A nanobody against a helical face of a DUF559 protein

The surface this nanobody covers is mostly helical, with a short strand and a loop alongside. It belongs to a DUF559 domain-containing protein from Aliivibrio.

Target sequence: MTLIYNKSKHKTLRQKLRSEVPTAERVLWNKLRRNQLNVKFRRQYGIGRYVCDFYNAEYKLVIELDGDSHFTPEAENYDAIRNEYMRNLGMSVLRFTNQDIMNNINGVIEFILIHIDQLKSE

Starting nanobody: EVQLVESGGGLVQPGGSLTLSCAASGFSSDIHAAAWYRQAPGKKRELVAGVITAFSEYYMDSVKGRFTISRDNAKNSVYLQMNSLRAEDTAVYYCAAIFKNLDIRAYWGQGTLVTVSS

Computed backbone of the complex, before any changes:
């Protein structure tokens, strides 16, 4: 019996296996974290009754990732209500699909940089 | 010294169409990412459409299906085809871009006025 394997190691292995295929959220976070765009983003940030995928408080910038099930009439209505709530708080909202992130991460980052530059000038 | 120059604005009736153009001048670096913004009187500048380097396009909800952004690398230009124009589309339209071989920063044009009125 080896004493080097314990409950903590089993948790780490399971976590590793669950994350072998990166999600769009994880791919984007790897580019946003640690102030890489010279602005600070937070993950899973609560604003009122909603939780945003990513948020920058300095410019009130919300970034949302839409999954494949997001394109139903019910989801579109929910997004409209959510967007109006955010807009009324002075938030700027960018939405990207999982495909945008997985296939075009560098272009997504450049697009975010353009938008941050616009927000800085206001 | 790099300049973006918008053109194609003007007066148009509701339901009409316009094509906006944005051309880079001052050197020959390729446009890498680009976007169109607009600002109506008394309102904040808002993102209208964007093109991402891998042929992905972004549109604000109110213009989806009516506006089409495109890029022509040979002419170092970005276009916004605007169809089915409405009074609420009245604004000054601005082009922004990031260039492939320059500092990663946005460059902005001076704007072109679009007026949609009867």
């Amino acid at each position: 019996m080896t004493l080097i394997y314990n409950k903590s190691k089993h948790k780490t292995l399971r976590q590793k296996l669950r994350s072998e295929v990166p999600t769009a959220e994880r791919v984007l976070w790897n580019k946003l974290r640690r102030n890489q765009l010279n602005v600070k983003f937070r993950r899973q940030y609560g604003i009122g009754r909603y939780v945003c995928d990513f948020y920058n408080a300095e410019y009130k910038l919300v970034i949302e990732l839409d999954g494949d099930s997001h394109f139903t009439p019910e989801a579109e209505n929910y997004d409209a209500i959510r967007n109006e709530y955010m807009r009324n708080l002075g938030m700027s909202v960018l939405r990207f699909t999982n495909q945008d992130i997985m296939n075009n991460i560098n272009g997504v980052i450049e697009f975010i940089l353009i938008h941050i530059d616009q927000l800085k000038s206001e | 010294e790099v300049q973006l120059v918008e053109s194609g604005g003007g007066l148009v009736q509701p339901g009409g169409s316009l094509t906006l153009s944005c051309a880079a001048s001052g050197f020959s670096s390729d446009i890498h990412a680009a976007a169109w913004y607009r600002q109506a009187p008394g309102k904040k500048r808002e993102l209208v459409a964007g093109v991402i380097t891998a042929f992905s396009e972004y549109y604000m909800d109110s213009v989806k299906g009516r506006f089409t952004i495109s890029r022509d690398n040979a002419k170092n230009s970005v276009y916004l085809q605007m169809n089915s124009l409405r009074a609420e589309d009245t604004a000054v339209y601005y082009c922004a871009a990031i260039f492939k071989n320059l500092d990663i920063r946005a460059y902005w044009g001076q704007g072109t006025l679009v007026t949609v009125s009867s």

Numbering is sequential along each chain, not by antibody convention. The target presents nonpolar Gly107, Val108, Phe111 and Ile114, bordered by polar Glu110, His115, Asp117 and Gln118. All structures and effects on binding here are computed, not measured. Each variant changes one nanobody residue in the template, meaning the best design so far.

Ile98 in CDR3 rests against target Glu110 and Ile114. Changing Ile98 to Val leaves predicted affinity about the same. Valine keeps both contacts, so the extra carbon seems dispensable.

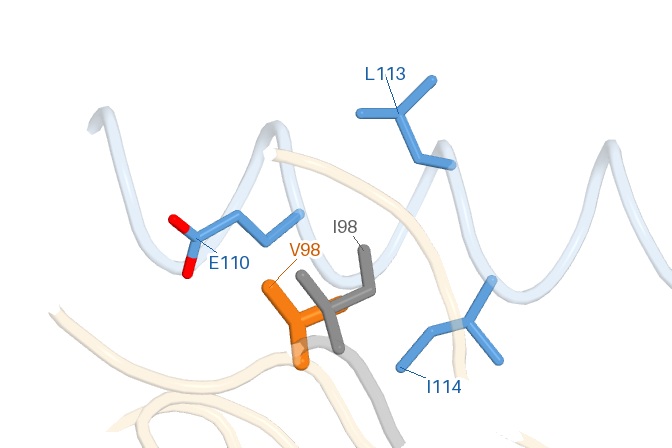
Ile98 to Val, with the old side chain gray, the new one orange, and target Glu110, Leu113 and Ile114 blue. These views use one predicted model apiece and draw its polar contacts as dashes; the description keeps to bonds found in a majority of the models.

His32 in CDR1 lies against target Glu110 and hydrogen-bonds to it. With His32 to Ser, predicted affinity increases, and this variant becomes the template. Serine keeps only the hydrogen bond, suggesting that a compact donor suits this carboxylate better than a ring.

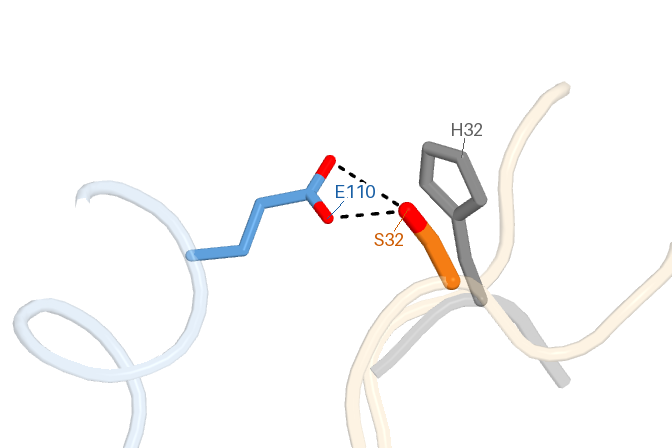
His32 to Ser, beside target Glu110.

Ala97 to Phe replaces a CDR3 residue that only grazes target Ile114. The variant is predicted to bind much more weakly. Phenylalanine finds no lasting target contact, although nanobody Trp108 now meets Ile114. The ring may disturb the base of the loop.

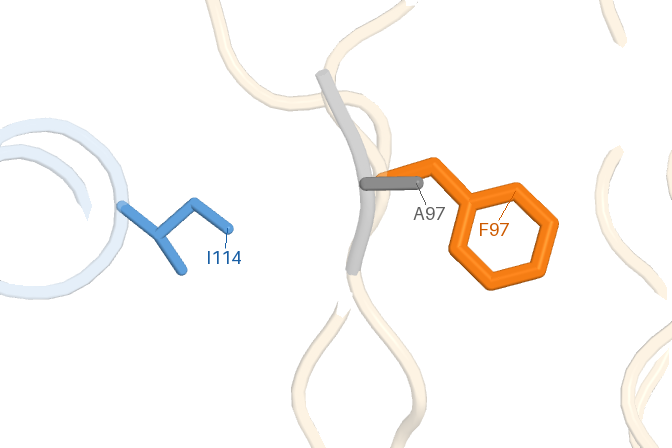
Ala97 to Phe, with target Ile114.

Ala106 in CDR3 sits against target Ile114 and Asp117. On changing Ala106 to Asp, predicted affinity decreases sharply. No reliable binding pose emerges, but a carboxylate would plausibly be unwelcome between a nonpolar side chain and another acid.

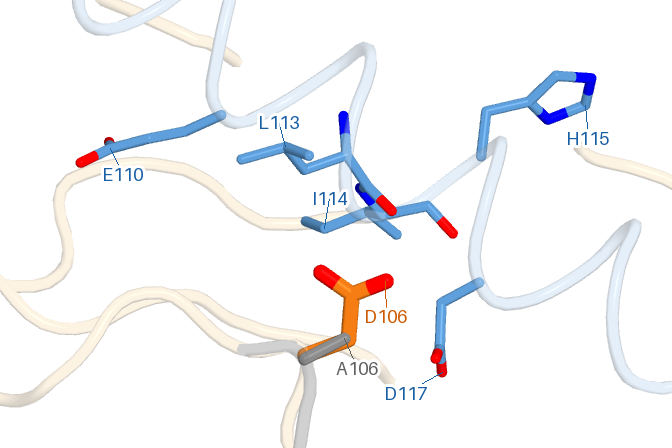
Ala106 to Asp, overlaid on the template's pose, with target Ile114, Asp117 and their neighbors.

Tyr58 to Leu alters a CDR2 residue that touches target Phe111 in this template. Predicted affinity holds steady. Leucine meets target Phe96 as well as Phe111, and the backbone of nanobody Arg45 gains a hydrogen bond to target Gln118. Aliphatic packing can apparently stand in for the ring.

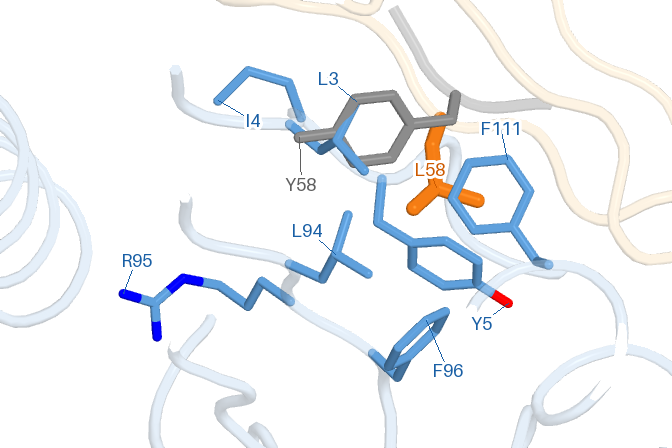
Tyr58 to Leu, with target residues including Leu94, Arg95, Phe96 and Phe111.

Ile98 to Leu moves the branch point of the side chain touching target Glu110 and Ile114. Predicted affinity decreases. Leu98 keeps those contacts, and both it and nanobody Ile104 reach target Leu113, but nanobody Ile52 loses target Phe111. In this template, the exchange may be a poor one.

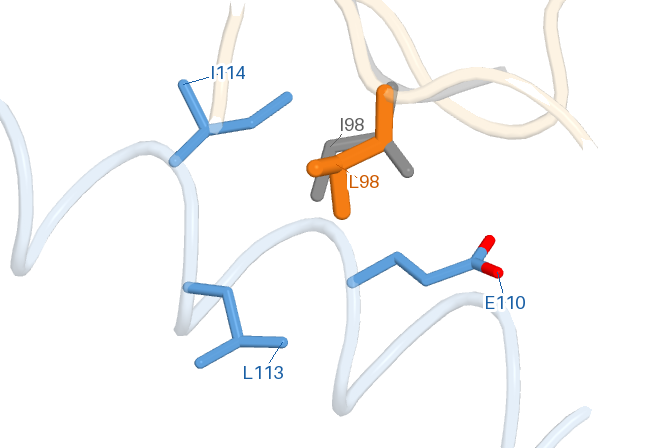
Ile98 to Leu, near target Glu110, Leu113 and Ile114.

Ala33 in CDR1 contacts target Glu110. The Ala33 to Leu variant is predicted to bind far more weakly. Yet leucine adds target Gly107, Phe111 and Ile114, and nanobody Arg45 and Trp108 also gain contacts. Leucine may be too bulky here, touching more while fitting less well.

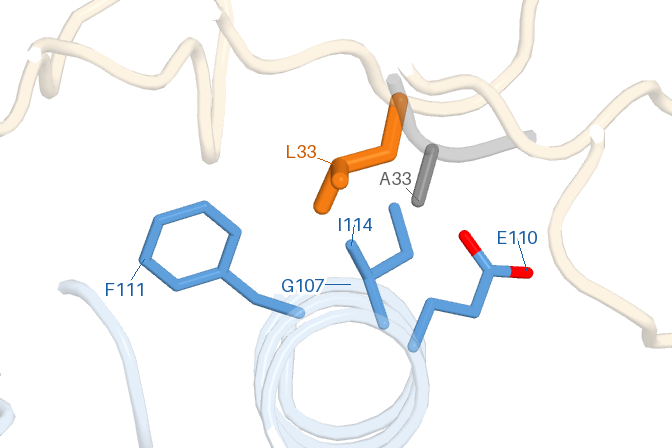
Ala33 to Leu, with target Gly107, Glu110, Phe111 and Ile114.

Ala96 to Val enlarges a CDR3 residue that just brushes target Ile114. A large decrease in predicted affinity follows. Valine presses on Ile114 and nanobody Arg45 bonds to target Gln118, but nanobody Ala33 loses target Glu110, and Ile52 in CDR2 loses its backbone hydrogen bond to target Asn104. The added bulk probably shifts how the nanobody sits.

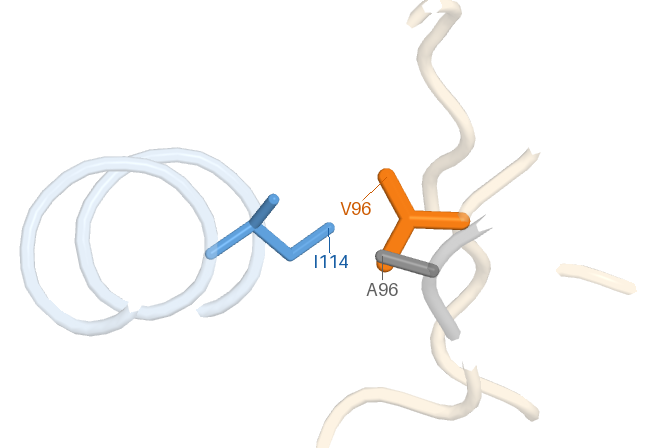
Ala96 to Val, beside target Ile114.

Besides that backbone bond, nanobody Ile52 touches target Phe96, Val108 and Phe111. Changing Ile52 to Arg greatly decreases predicted affinity. The complex cannot be placed with confidence, and a likely cause is the cost of burying a charge in this nonpolar patch.

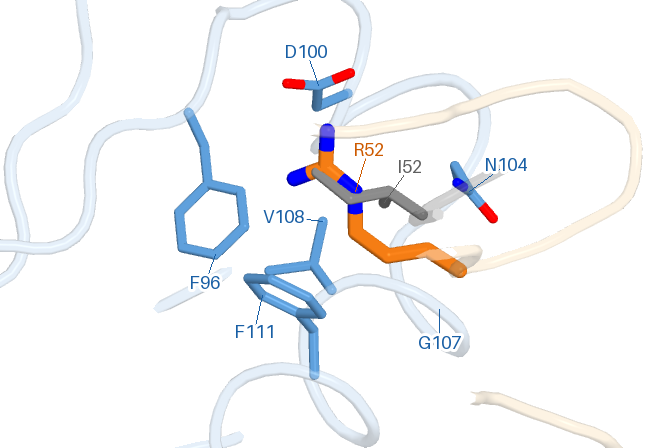
Ile52 to Arg, with target residues including Phe96, Asn104, Val108 and Phe111.

Ala35 to Trp changes a CDR1 residue in faint contact with target Phe111 and Ile114. Binding is predicted to be much weaker. The pose is uncertain, but there is probably no room for an indole ring.

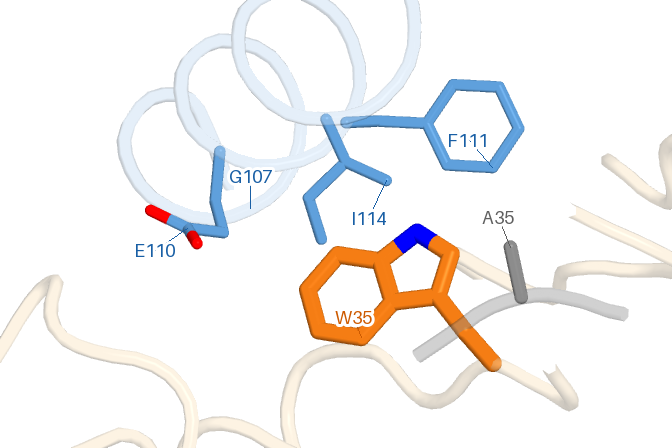
Ala35 to Trp, with target Gly107, Glu110, Phe111 and Ile114.

Thr53 in CDR2 leans on target Asn104. After Thr53 to Ser, predicted affinity is essentially unchanged. Serine keeps the contact, and nanobody Tyr58 picks up target Arg95. The threonine methyl appears to contribute little.

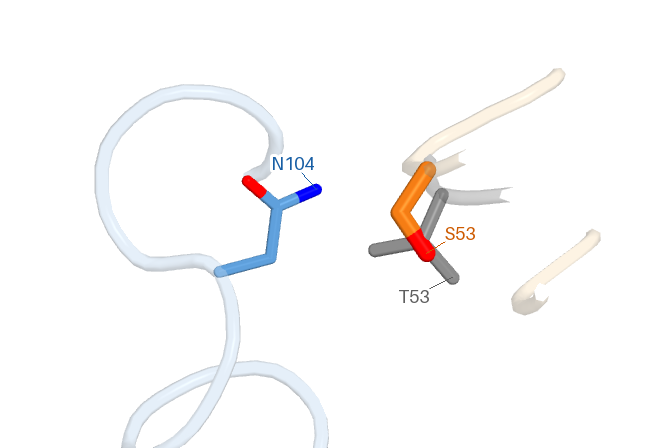
Thr53 to Ser, beside target Asn104.

Ala33 to Val returns to the CDR1 methyl that touches target Glu110. This variant is predicted to bind more tightly and becomes the template, carrying Ser32 with it. Valine adds target Gly107 and Phe111 without reaching Ile114 as leucine does. It seems to fill a shallow space that leucine overfills.

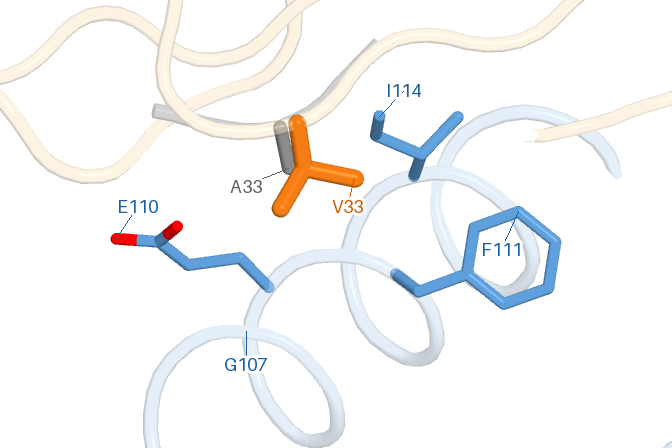
Ala33 to Val, with target Gly107, Glu110, Phe111 and Ile114.

Phe55 in CDR2 has no consistent partner on the target. Phe55 to Glu makes little difference to predicted affinity. Glutamate finds no partner either, which may be why such different chemistry is tolerated.

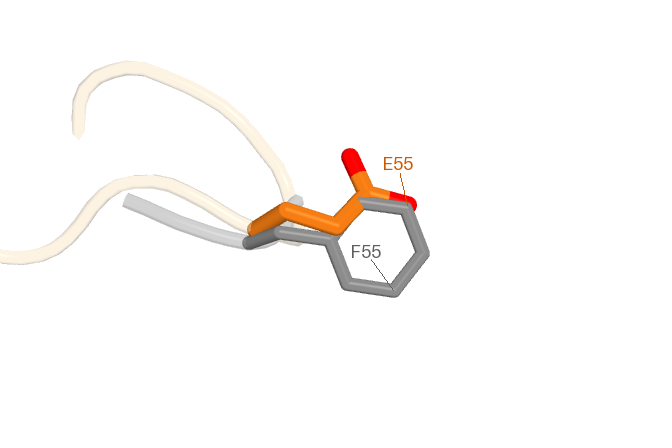
Phe55 to Glu, with no target residue near enough to draw.

Glu57 to Leu alters another CDR2 residue without a stable target contact. Predicted affinity increases, and Leu57 joins Ser32 and Val33 in the template. Leucine does not engage the target either. Nearby, nanobody Ile52 trades its backbone bond to target Asn104 for packing and loses target Phe96, while nanobody Thr53 loses Asn104. These contacts do not explain the gain.

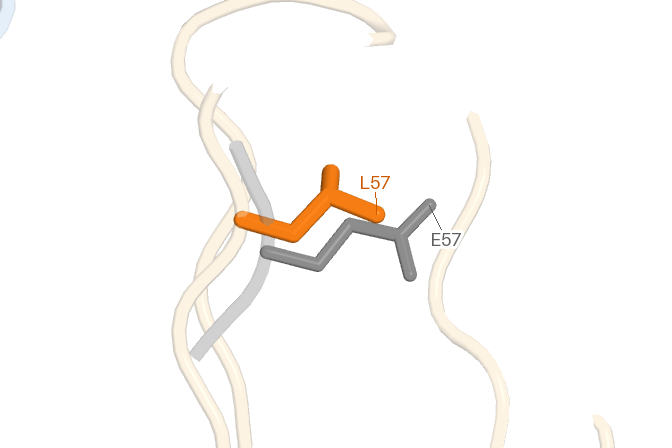
Glu57 to Leu, with no target residue in drawing range.

Ala106 to Pro revisits the CDR3 contact with target Ile114 and Asp117. Predicted affinity stays level. Proline keeps both partners, presumably because it is compact and, unlike aspartate, uncharged.

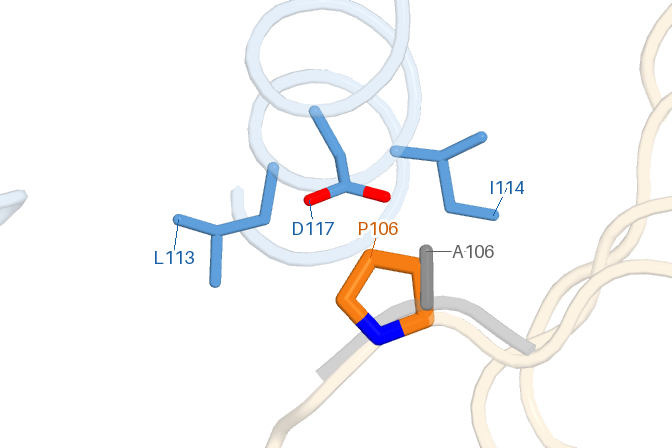
Ala106 to Pro, near target Leu113, Ile114 and Asp117.

Ile98 to Leu is now made in the template containing Val33 and Leu57, where isoleucine still touches target Glu110 and Ile114. This time predicted affinity hardly moves. Leucine keeps those contacts without adding target Leu113, so its earlier cost seems to depend on the surrounding residues.

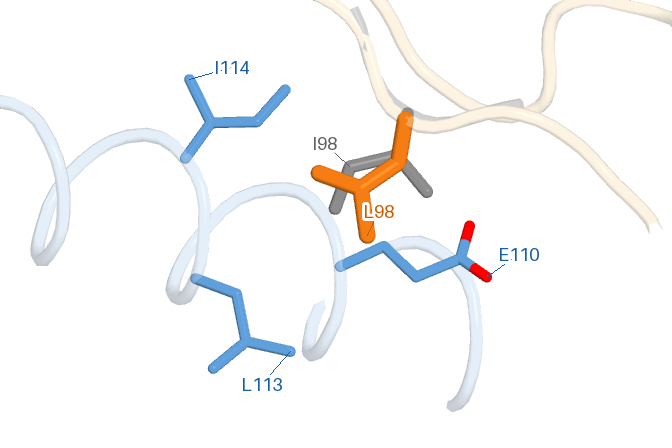
Ile98 to Leu in this template, with target Glu110, Leu113 and Ile114.

Ala96 to Lys replaces the CDR3 methyl that skims target Ile114. Predicted affinity decreases steeply, and no dependable pose is found. Since uncharged valine is also costly, size is the likely shared problem, perhaps compounded here by charge.

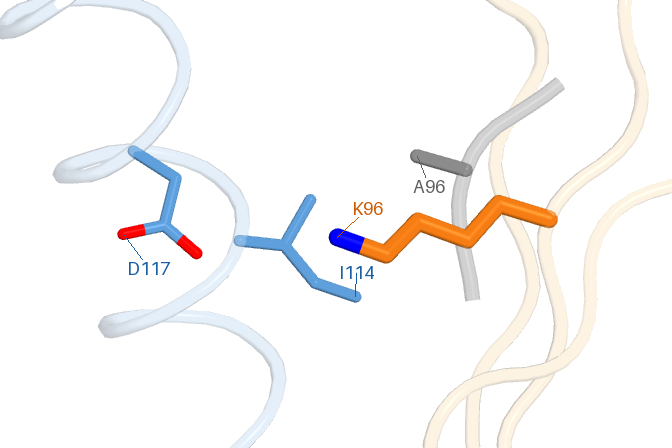
Ala96 to Lys, with target Ile114 and Asp117.

Ile104 in CDR3 makes marginal contact with target Leu113. The Ile104 to Leu variant is predicted to bind about as tightly as the template, which is retained. Both Leu104 and nanobody Ile98 now rest on Leu113, so extra packing there appears to offer little.

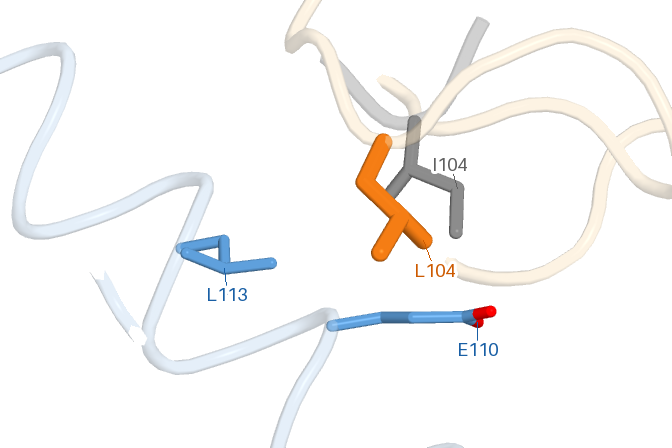
Ile104 to Leu, near target Glu110 and Leu113.

The best design overall combines His32 to Ser, Ala33 to Val and Glu57 to Leu. It is predicted to bind far more tightly than the starting nanobody, and its interface is modelled with confidence.

Final nanobody: EVQLVESGGGLVQPGGSLTLSCAASGFSSDISVAAWYRQAPGKKRELVAGVITAFSLYYMDSVKGRFTISRDNAKNSVYLQMNSLRAEDTAVYYCAAIFKNLDIRAYWGQGTLVTVSS

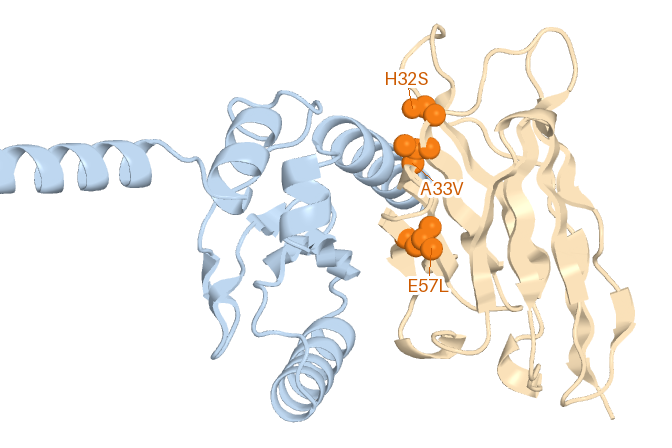
The final complex, with the target pale blue, the nanobody pale orange and the changed side chains at 32, 33 and 57 as orange spheres.

The predictions favor a binder that covers the target's nonpolar patch with closely fitted nonpolar side chains. Nanobody Val33, Ile52, Tyr58 and framework Leu47 gather around target Phe111, while Ile98, Ala106 and framework Tyr37 cover target Ile114. Some latitude exists: leucine serves at 58, valine at 98 and proline at 106.

Around that patch, the favored design offers hydrogen-bonding groups. Nanobody Ser32 pairs with target Glu110, Ser56 with target Asp100, Tyr37 with target His115, Trp108 with target Asp117, and Tyr58 with the backbone of target Val93. Leucine is preferred to glutamate at nanobody position 57, for reasons that remain unclear.

The predictions argue against arginine at nanobody position 52, aspartate at 106, a side chain as large as leucine at 33, and added bulk at alanines 35, 96 and 97. Those alanines scarcely touch the target, yet every enlargement tried greatly decreases predicted affinity. On this surface, fit appears to matter more than the number of contacts.